# Substitutions in a minibinder against a DUF3179 domain-containing protein

The target was a DUF3179 domain-containing protein from Gammaproteobacteria.

Target sequence: MFNTPFNDIRLKNKQEVLALRFAGAPKNQLAIDTQFLIENPLYTNKVGQQKLIVLTDNTGANRVYDPEEVLLIHYDQDTTLTDNKGNRWLLTEGALTAADGKQLKRLPYHRAFWFGWYATYPNTRLIK

Starting binder sequence: MTKFERDVINYFKKKKLYFIMLLDPYPYITFYFADKNGNLYEYKYNEILDKYTFREIDLEKDDYPFELNKEQFKQLVKIWPEDD

Backbone model:
Amino acid sequence: MFNTPFNDIRLKNKQEVLALRFAGAPKNQLAIDTQFLIENPLYTNKVGQQKLIVLTDNTGANRVYDPEEVLLIHYDQDTTLTDNKGNRWLLTEGALTAADGKQLKRLPYHRAFWFGWYATYPNTRLIK
Amino acid sequence: MTKFERDVINYFKKKKLYFIMLLDPYPYITFYFADKNGNLYEYKYNEILDKYTFREIDLEKDDYPFELNKEQFKQLVKIWPEDD
């Protein structure tokens, strides 16, 4: 038997995850396999009460925003999104911005190898 | 991870500093590395200014985004996968 307290078989140790925790929900963490995000470039979840959307562009880069009450339904994997009411949103590093100037702000996130994240937060949720 | 992020991780690995995780609160990308003795290091890059700092974290005085101690960082480095 190997003593590997930092291993978890759900993913390989060096598999990259995008990972989230927030001060308002310190016992809730979420890790998302980056391969899953390549396959799901417009992805919505929440951590505690914090709703979030993860956008993955054509190069594989991930960005996380607070969608608030906006339901985004299409992302071109570049700079343009569309919501369920037909409004268009422009993606920038700091925010998603609508034509009327409303902004959905960027949320902080981590990127890690799975073994490092699991070692830190063994009760993390994992999306794969 | 972006090519930039992988390049940074590989650069420090050659110096025996092993990637633990990064934190991305735009405009910063902040990488955390540990050495074999459990010392923690911060590489903080500002995407707007294209400037960086690099420093050793004082685990007793400085804030850092982990609930891990020096011995736990040592253990992470011991299991750090060398392949891939």
């Amino acid at each position: 038997m190997f003593n590997t307290p930092f291993n978890d078989i759900r993913l390989k140790n060096k598999q990259e995850v995008l990972a989230l925790r927030f001060a308002g929900a310190p016992k809730n963490q979420l890790a998302i396999d980056t391969q899953f995000l390549i396959e799901n470039p417009l992805y919505t979840n929440k951590v505690g009460q914090q709703k979030l959307i993860v956008l993955t562009d054509n190069t594989g880069a991930n960005r996380v925003y607070d969608p608030e009450e906006v339901l985004l339904i299409h992302y071109d994997q570049d700079t343009t999104l569309t919501d369920n009411k037909g409004n268009r949103w422009l993606l920038t590093e700091g925010a998603l911005t609508a034509a009327d100037g409303k902004q959905l702000k960027r949320l902080p996130y981590h990127r890690a190898f799975w073994f490092g994240w699991y070692a830190t937060y063994p009760n993390t949720r994992l999306i794969k | 991870m972006t090519k930039f992020e992988r390049d940074v991780i590989n650069y420090f690995k050659k110096k025996k500093l092993y990637f633990i995780m990064l934190l991305d609160p735009y405009p910063y990308i902040t990488f955390y590395f540990a050495d074999k003795n459990g010392n923690l290091y911060e590489y903080k890059y500002n995407e707007i200014l294209d400037k960086y700092t690099f420093r050793e974290i004082d685990l007793e005085k400085d804030d850092y985004p982990f609930e891990l101690n020096k011995e736990q960082f040592k253990q992470l480095v011991k299991i750090w996968p060398e392949d891939d």

All structures and outcomes reported here came from computational prediction, and none was measured.

## Step 1: L76V

L76V raised computed binding by a large margin and was carried into the template, the best design so far. In the binder's second helix, both leucine and valine packed against target Phe115. Elsewhere, the backbone of binder Pro65 gained a hydrogen bond to target Arg21 and binder Leu68 reached target Tyr121, while binder Met21 lost target Ala112. The shorter side chain may have let the neighboring loop settle against the target.

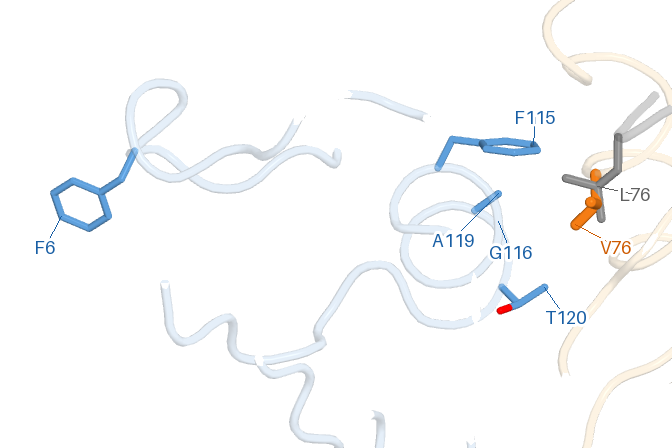
L76V near target Phe115, Gly116 and Ala119, with the old side chain in gray, the new one in orange and target residues in blue. Here and below, any dashes link polar atoms that lie close in one sampled model; some don't hold up in repeat predictions, and the text doesn't count them.

## Step 2: L23I

With L23I, in the binder's first strand, the design was predicted to bind worse, and Leu23 was kept. Leucine had rested on target His110. Isoleucine retained that contact and added target Pro108, while binder Met1 gained target Arg111. These additions did not explain the decline, although branching next to the backbone may have fitted the site poorly.

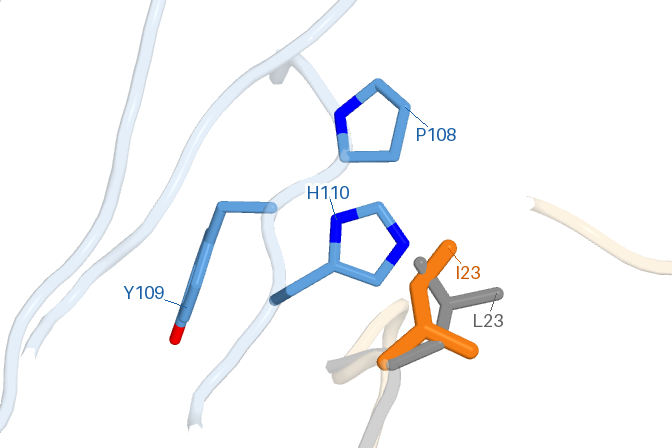
L23I beside target Pro108, Tyr109 and His110.

## Step 3: I9L

Computed binding went up with I9L, which joined the template. Both residues packed against target Phe113 from the binder's first helix, and the only other difference was that binder Pro65 lost target His110. Leucine's shape may have suited the aromatic ring better, but the contacts alone did not account for the gain.

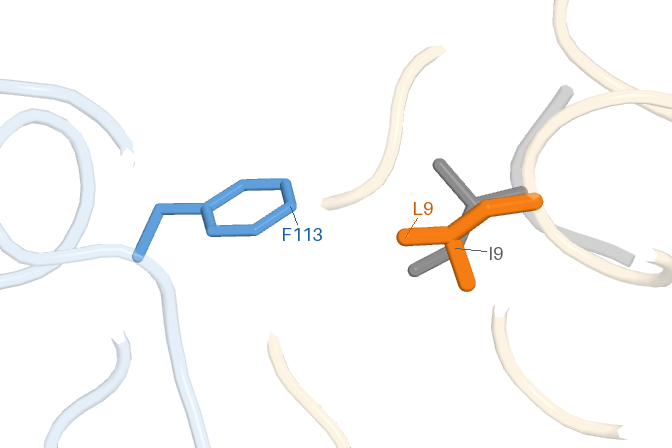
I9L next to target Phe113.

## Step 4: E67K

The E67K variant was predicted to bind far worse and was discarded. Glu67, in a binder loop, had formed a salt bridge with target Arg21, whereas lysine made no stable contact with the target. Adjacent binder Phe66 also lost its packing against that arginine. Reversing the charge probably replaced an attraction with a repulsion and loosened the loop.

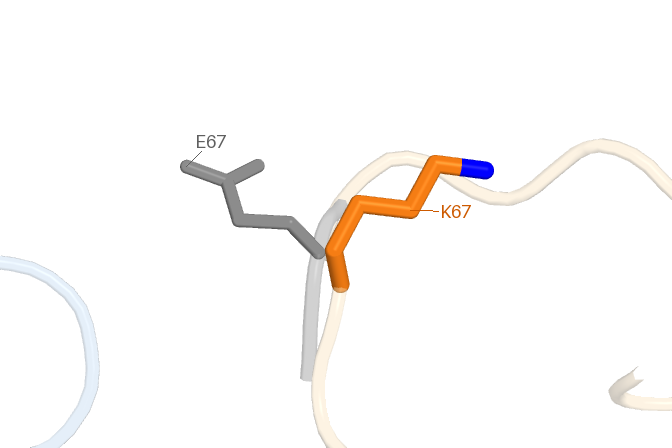
E67K, with the old binder overlaid on the new pose and no target residue near enough to draw.

## Step 5: L23E

L23E lowered computed binding, so the template was unchanged. Like leucine, glutamate lay against target His110, and binder Pro65 regained contact with that histidine. However, the backbone hydrogen bond from binder Leu22 to target His110 disappeared, as did the one from binder Gln72 to the backbone of target Thr120. Binder Phe66 also left target Arg21. A charge at this packed position may have disturbed the strand's alignment.

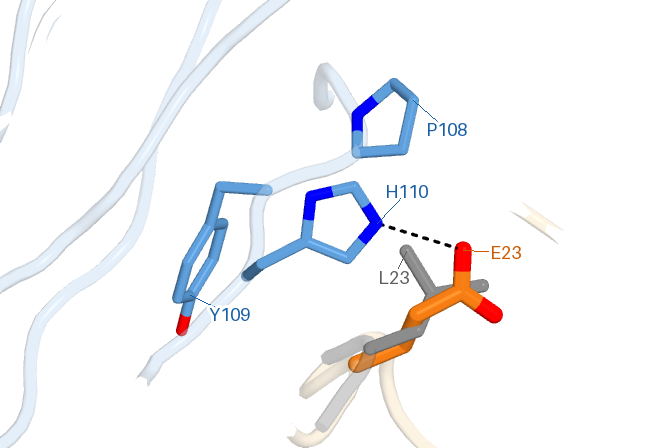
L23E alongside target Pro108, Tyr109 and His110.

## Step 6: I79F

Predicted binding fell with I79F, and the substitution was dropped. Ile79, in the binder's second helix, had packed against target Phe115. Phenylalanine met target Phe6 instead, and binder Phe66 lost target Arg21. The larger, rigid ring apparently could not take isoleucine's place against Phe115.

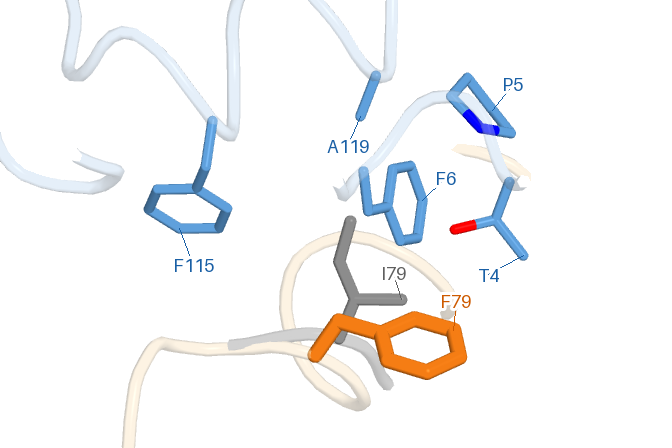
I79F with target Phe6, Phe115 and Ala119 among the surrounding residues.

## Step 7: P25D

The design carrying P25D was predicted to bind better and became the template. Proline, in the binder's first strand, had only grazed target Pro108, whereas aspartate packed against it. Binder Pro65 also recovered its contact with target His110. Aspartate formed no salt bridge, so the gain may have come from removing proline's constraint on the backbone.

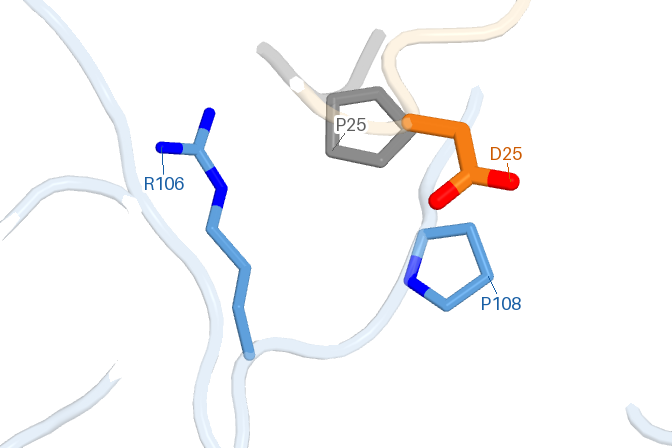
P25D near target Arg106 and Pro108.

## Step 8: P81G

Computed binding went down with P81G, which was not retained. Pro81, in the binder's C-terminal loop, had packed against target Lys14 and Phe115, but glycine held neither. The salt bridge from binder Glu67 to target Arg21 was also lost, along with binder Leu68's contact with target Tyr121. Binder Met21 gained target Thr120, and binder Lys13 moved away from the like-charged target Lys14, yet neither change compensated. Glycine probably cost the loop both packing surface and rigidity.

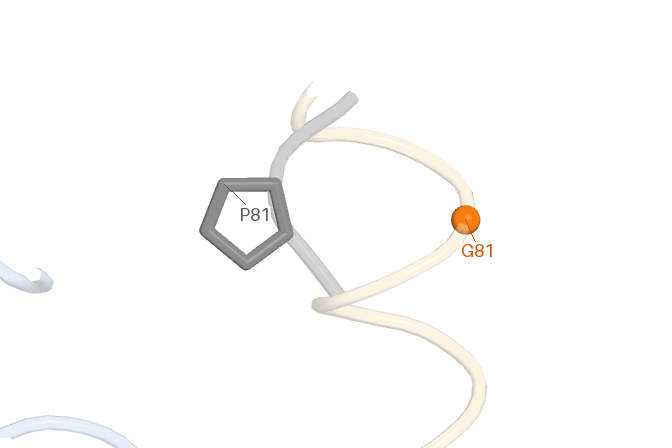
P81G, shown with the old binder superposed on the new pose and no target residue within drawing range.

## Step 9: V76Y

V76Y was predicted to bind worse than the template, and Val76 stayed. Tyrosine extended valine's contact with target Phe115 to Gly116 and Ala119. Binder Met21 gained target Thr120, and binder Gln72 gained target Met1. However, binder Ile79 lost target Phe115 and binder Leu68 lost target Tyr121. Together with step 1, this suggested that larger side chains at position 76 held neighboring binder residues off the target helix.

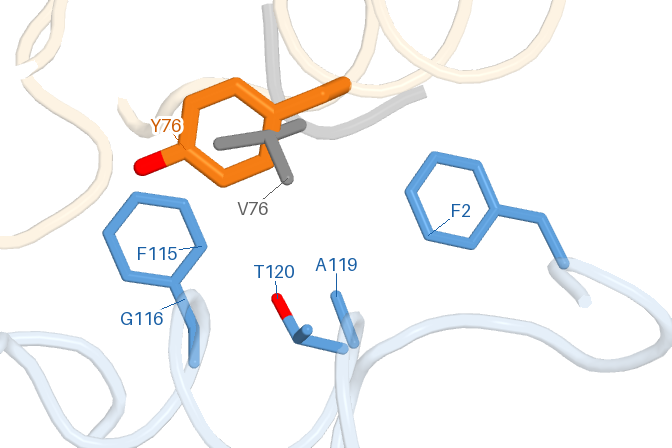
V76Y against target Phe115, Gly116, Ala119 and Thr120.

## Step 10: Y52F

Y52F left computed binding essentially unchanged and was not adopted. Neither residue made a lasting contact with the target from this position in the binder's fourth strand. The hydroxyl group therefore appeared to contribute little to the interface.

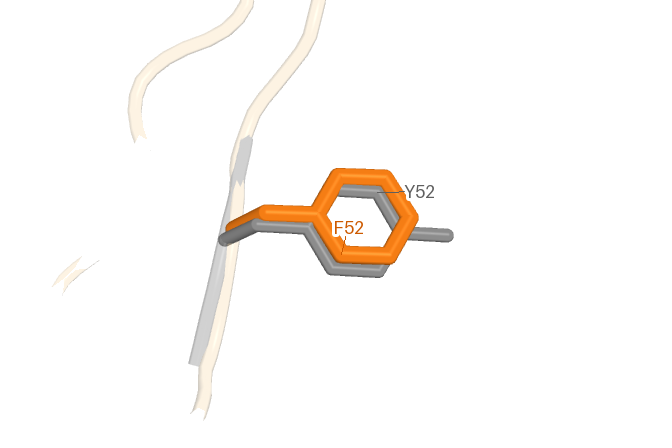
Y52F, with no target residue close enough to be shown.

## Step 11: P81S

With P81S, computed binding declined, and the template kept its proline. Serine made no persistent contact where proline had rested on target Lys14 and Phe115. No other contacts changed, which pointed more directly than step 8 to a contribution from proline itself. A small polar side chain seemed a poor replacement for its nonpolar ring.

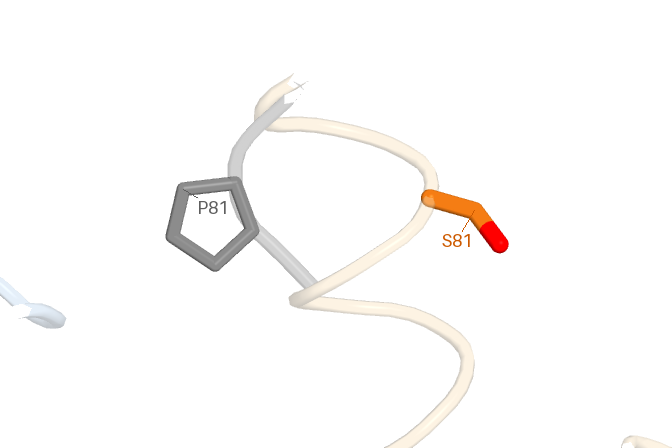
P81S, with the old binder placed on the new pose and no target residue near enough to appear.

## Step 12: D25M

The D25M variant was predicted to bind about as well as the template, which retained Asp25. Methionine packed against target Pro108 just as aspartate had. The similar results for an acidic and a nonpolar residue supported the inference that step 7 had owed more to replacing proline than to adding charge.

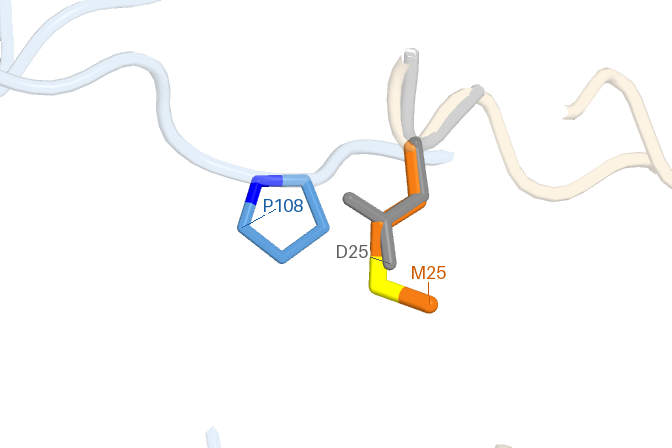
D25M beside target Pro108.

## Step 13: D83V

D83V reduced computed binding and was set aside. Asp83, near the binder's C-terminus, had made only marginal contact with target Lys14, whereas valine packed against target Asn13, Lys14 and Phe115. Binder Met21 gained target Thr120, and binder Lys13 no longer lay close to target Lys14. However, binder Val76 lost target Phe115 and binder Leu68 lost target Tyr121. The newly engaged tail may have displaced more useful packing.

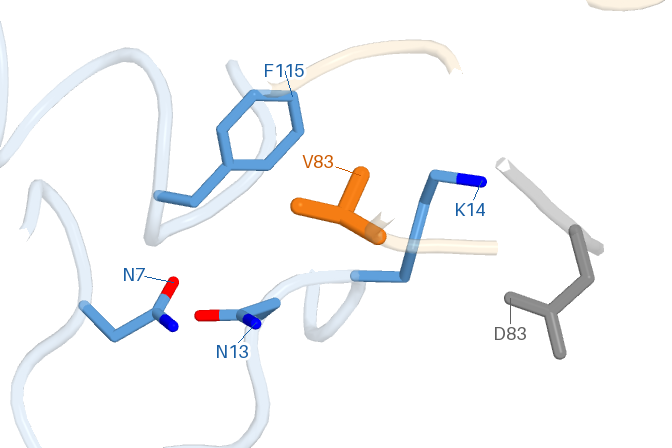
D83V near target Asn13, Lys14 and Phe115, with the old binder overlaid on the new pose.

## Step 14: L23Q

Computed binding held roughly level with L23Q, and leucine remained in the template. Glutamine kept leucine's contact with target His110 and added target Pro108. Binder Val76 gained target Gly116, while binder Met1 lost its packing on target Glu16. Position 23 thus tolerated a neutral polar residue, suggesting that glutamate's charge and isoleucine's branching at the beta carbon had caused the earlier declines.

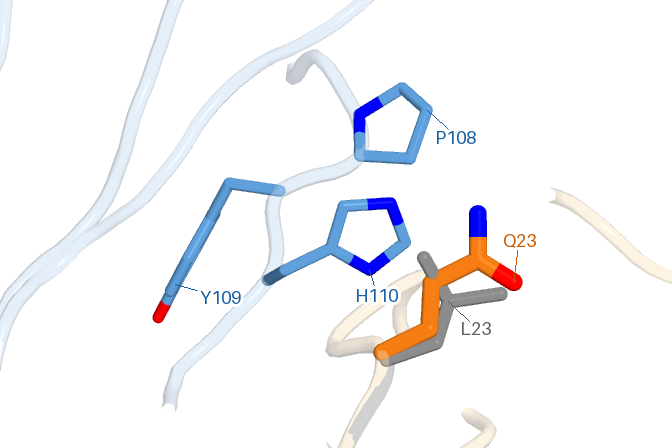
L23Q next to target Pro108, Tyr109 and His110.

## Step 15: P81A

The design with P81A was predicted to bind worse and was not carried forward. Alanine, like glycine and serine, failed to maintain proline's contacts with target Lys14 and Phe115. A methyl group was apparently too little to replace the ring's packing surface, its restraint of the backbone, or both.

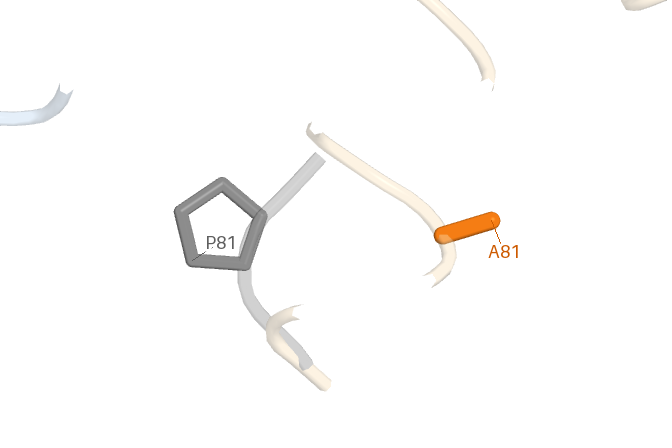
P81A, with the old binder aligned to the new pose and no target residue close enough to draw.

## Step 16: I20Y

I20Y sent computed binding down, leaving the template as it was. Ile20, in the binder's first strand, had only brushed target Ala112, whereas tyrosine formed a hydrogen bond with target Thr120. At the same time, binder Leu68 lost target Tyr121 and binder Val76 lost target Phe115. As in step 13, a new interaction seemed not to repay the loss of this packing.

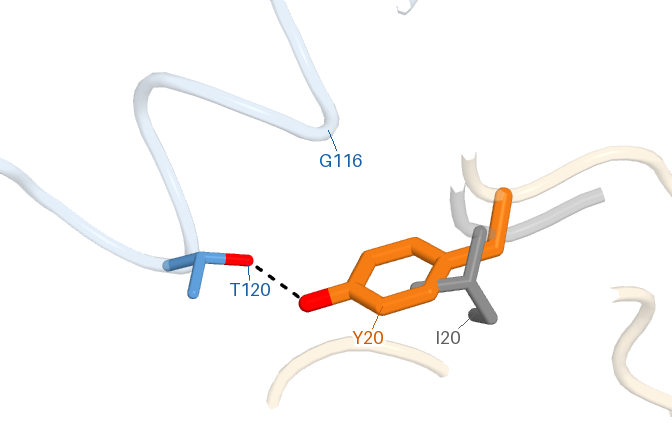
I20Y near target Gly116 and Thr120.

## The resulting design

The best design, reached in step 7, combined L76V, I9L and P25D. It was predicted to bind far better than the starting binder, and its interface was modelled with confidence.

Final binder sequence: MTKFERDVLNYFKKKKLYFIMLLDDYPYITFYFADKNGNLYEYKYNEILDKYTFREIDLEKDDYPFELNKEQFKQVVKIWPEDD

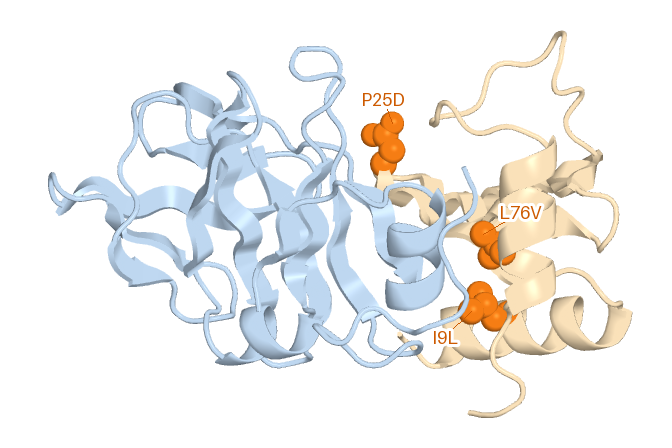
The final complex, with the target in pale blue, the binder in pale orange and the side chains that differ from the start as orange spheres.

## What the predictions favored for this target

The predictions favored compact nonpolar packing around two target phenylalanines. Binder Leu9, Phe19 and Trp80 met target Phe113, while binder Val76, Ile79, Trp80 and Pro81 covered target Phe115. Valine was the best residue tried at position 76, leucine outperformed isoleucine at 9, and proline was preferred to glycine, serine and alanine at 81.

The binder's first strand formed backbone hydrogen bonds with target Tyr109 and Arg111 through Asp24 and Leu22, neither of which was varied. Along this strand, the predictions favored leucine or glutamine over isoleucine or glutamate at position 23. At position 25, aspartate and methionine served about equally, and proline did less well.

The models also paired binder acids with basic target residues: Glu67 with Arg21, Asp24 with Arg106 and Asp84 with Lys14. Only position 67 was tested, and a positive charge there was strongly disfavored.

Finally, the predictions argued against aromatic residues at binder positions 20, 76 and 79, and against valine at 83. Each made new contacts but cost existing packing on target Phe115, and most also separated binder Leu68 from target Tyr121. Preserving that packing appeared to matter more than adding contacts around it.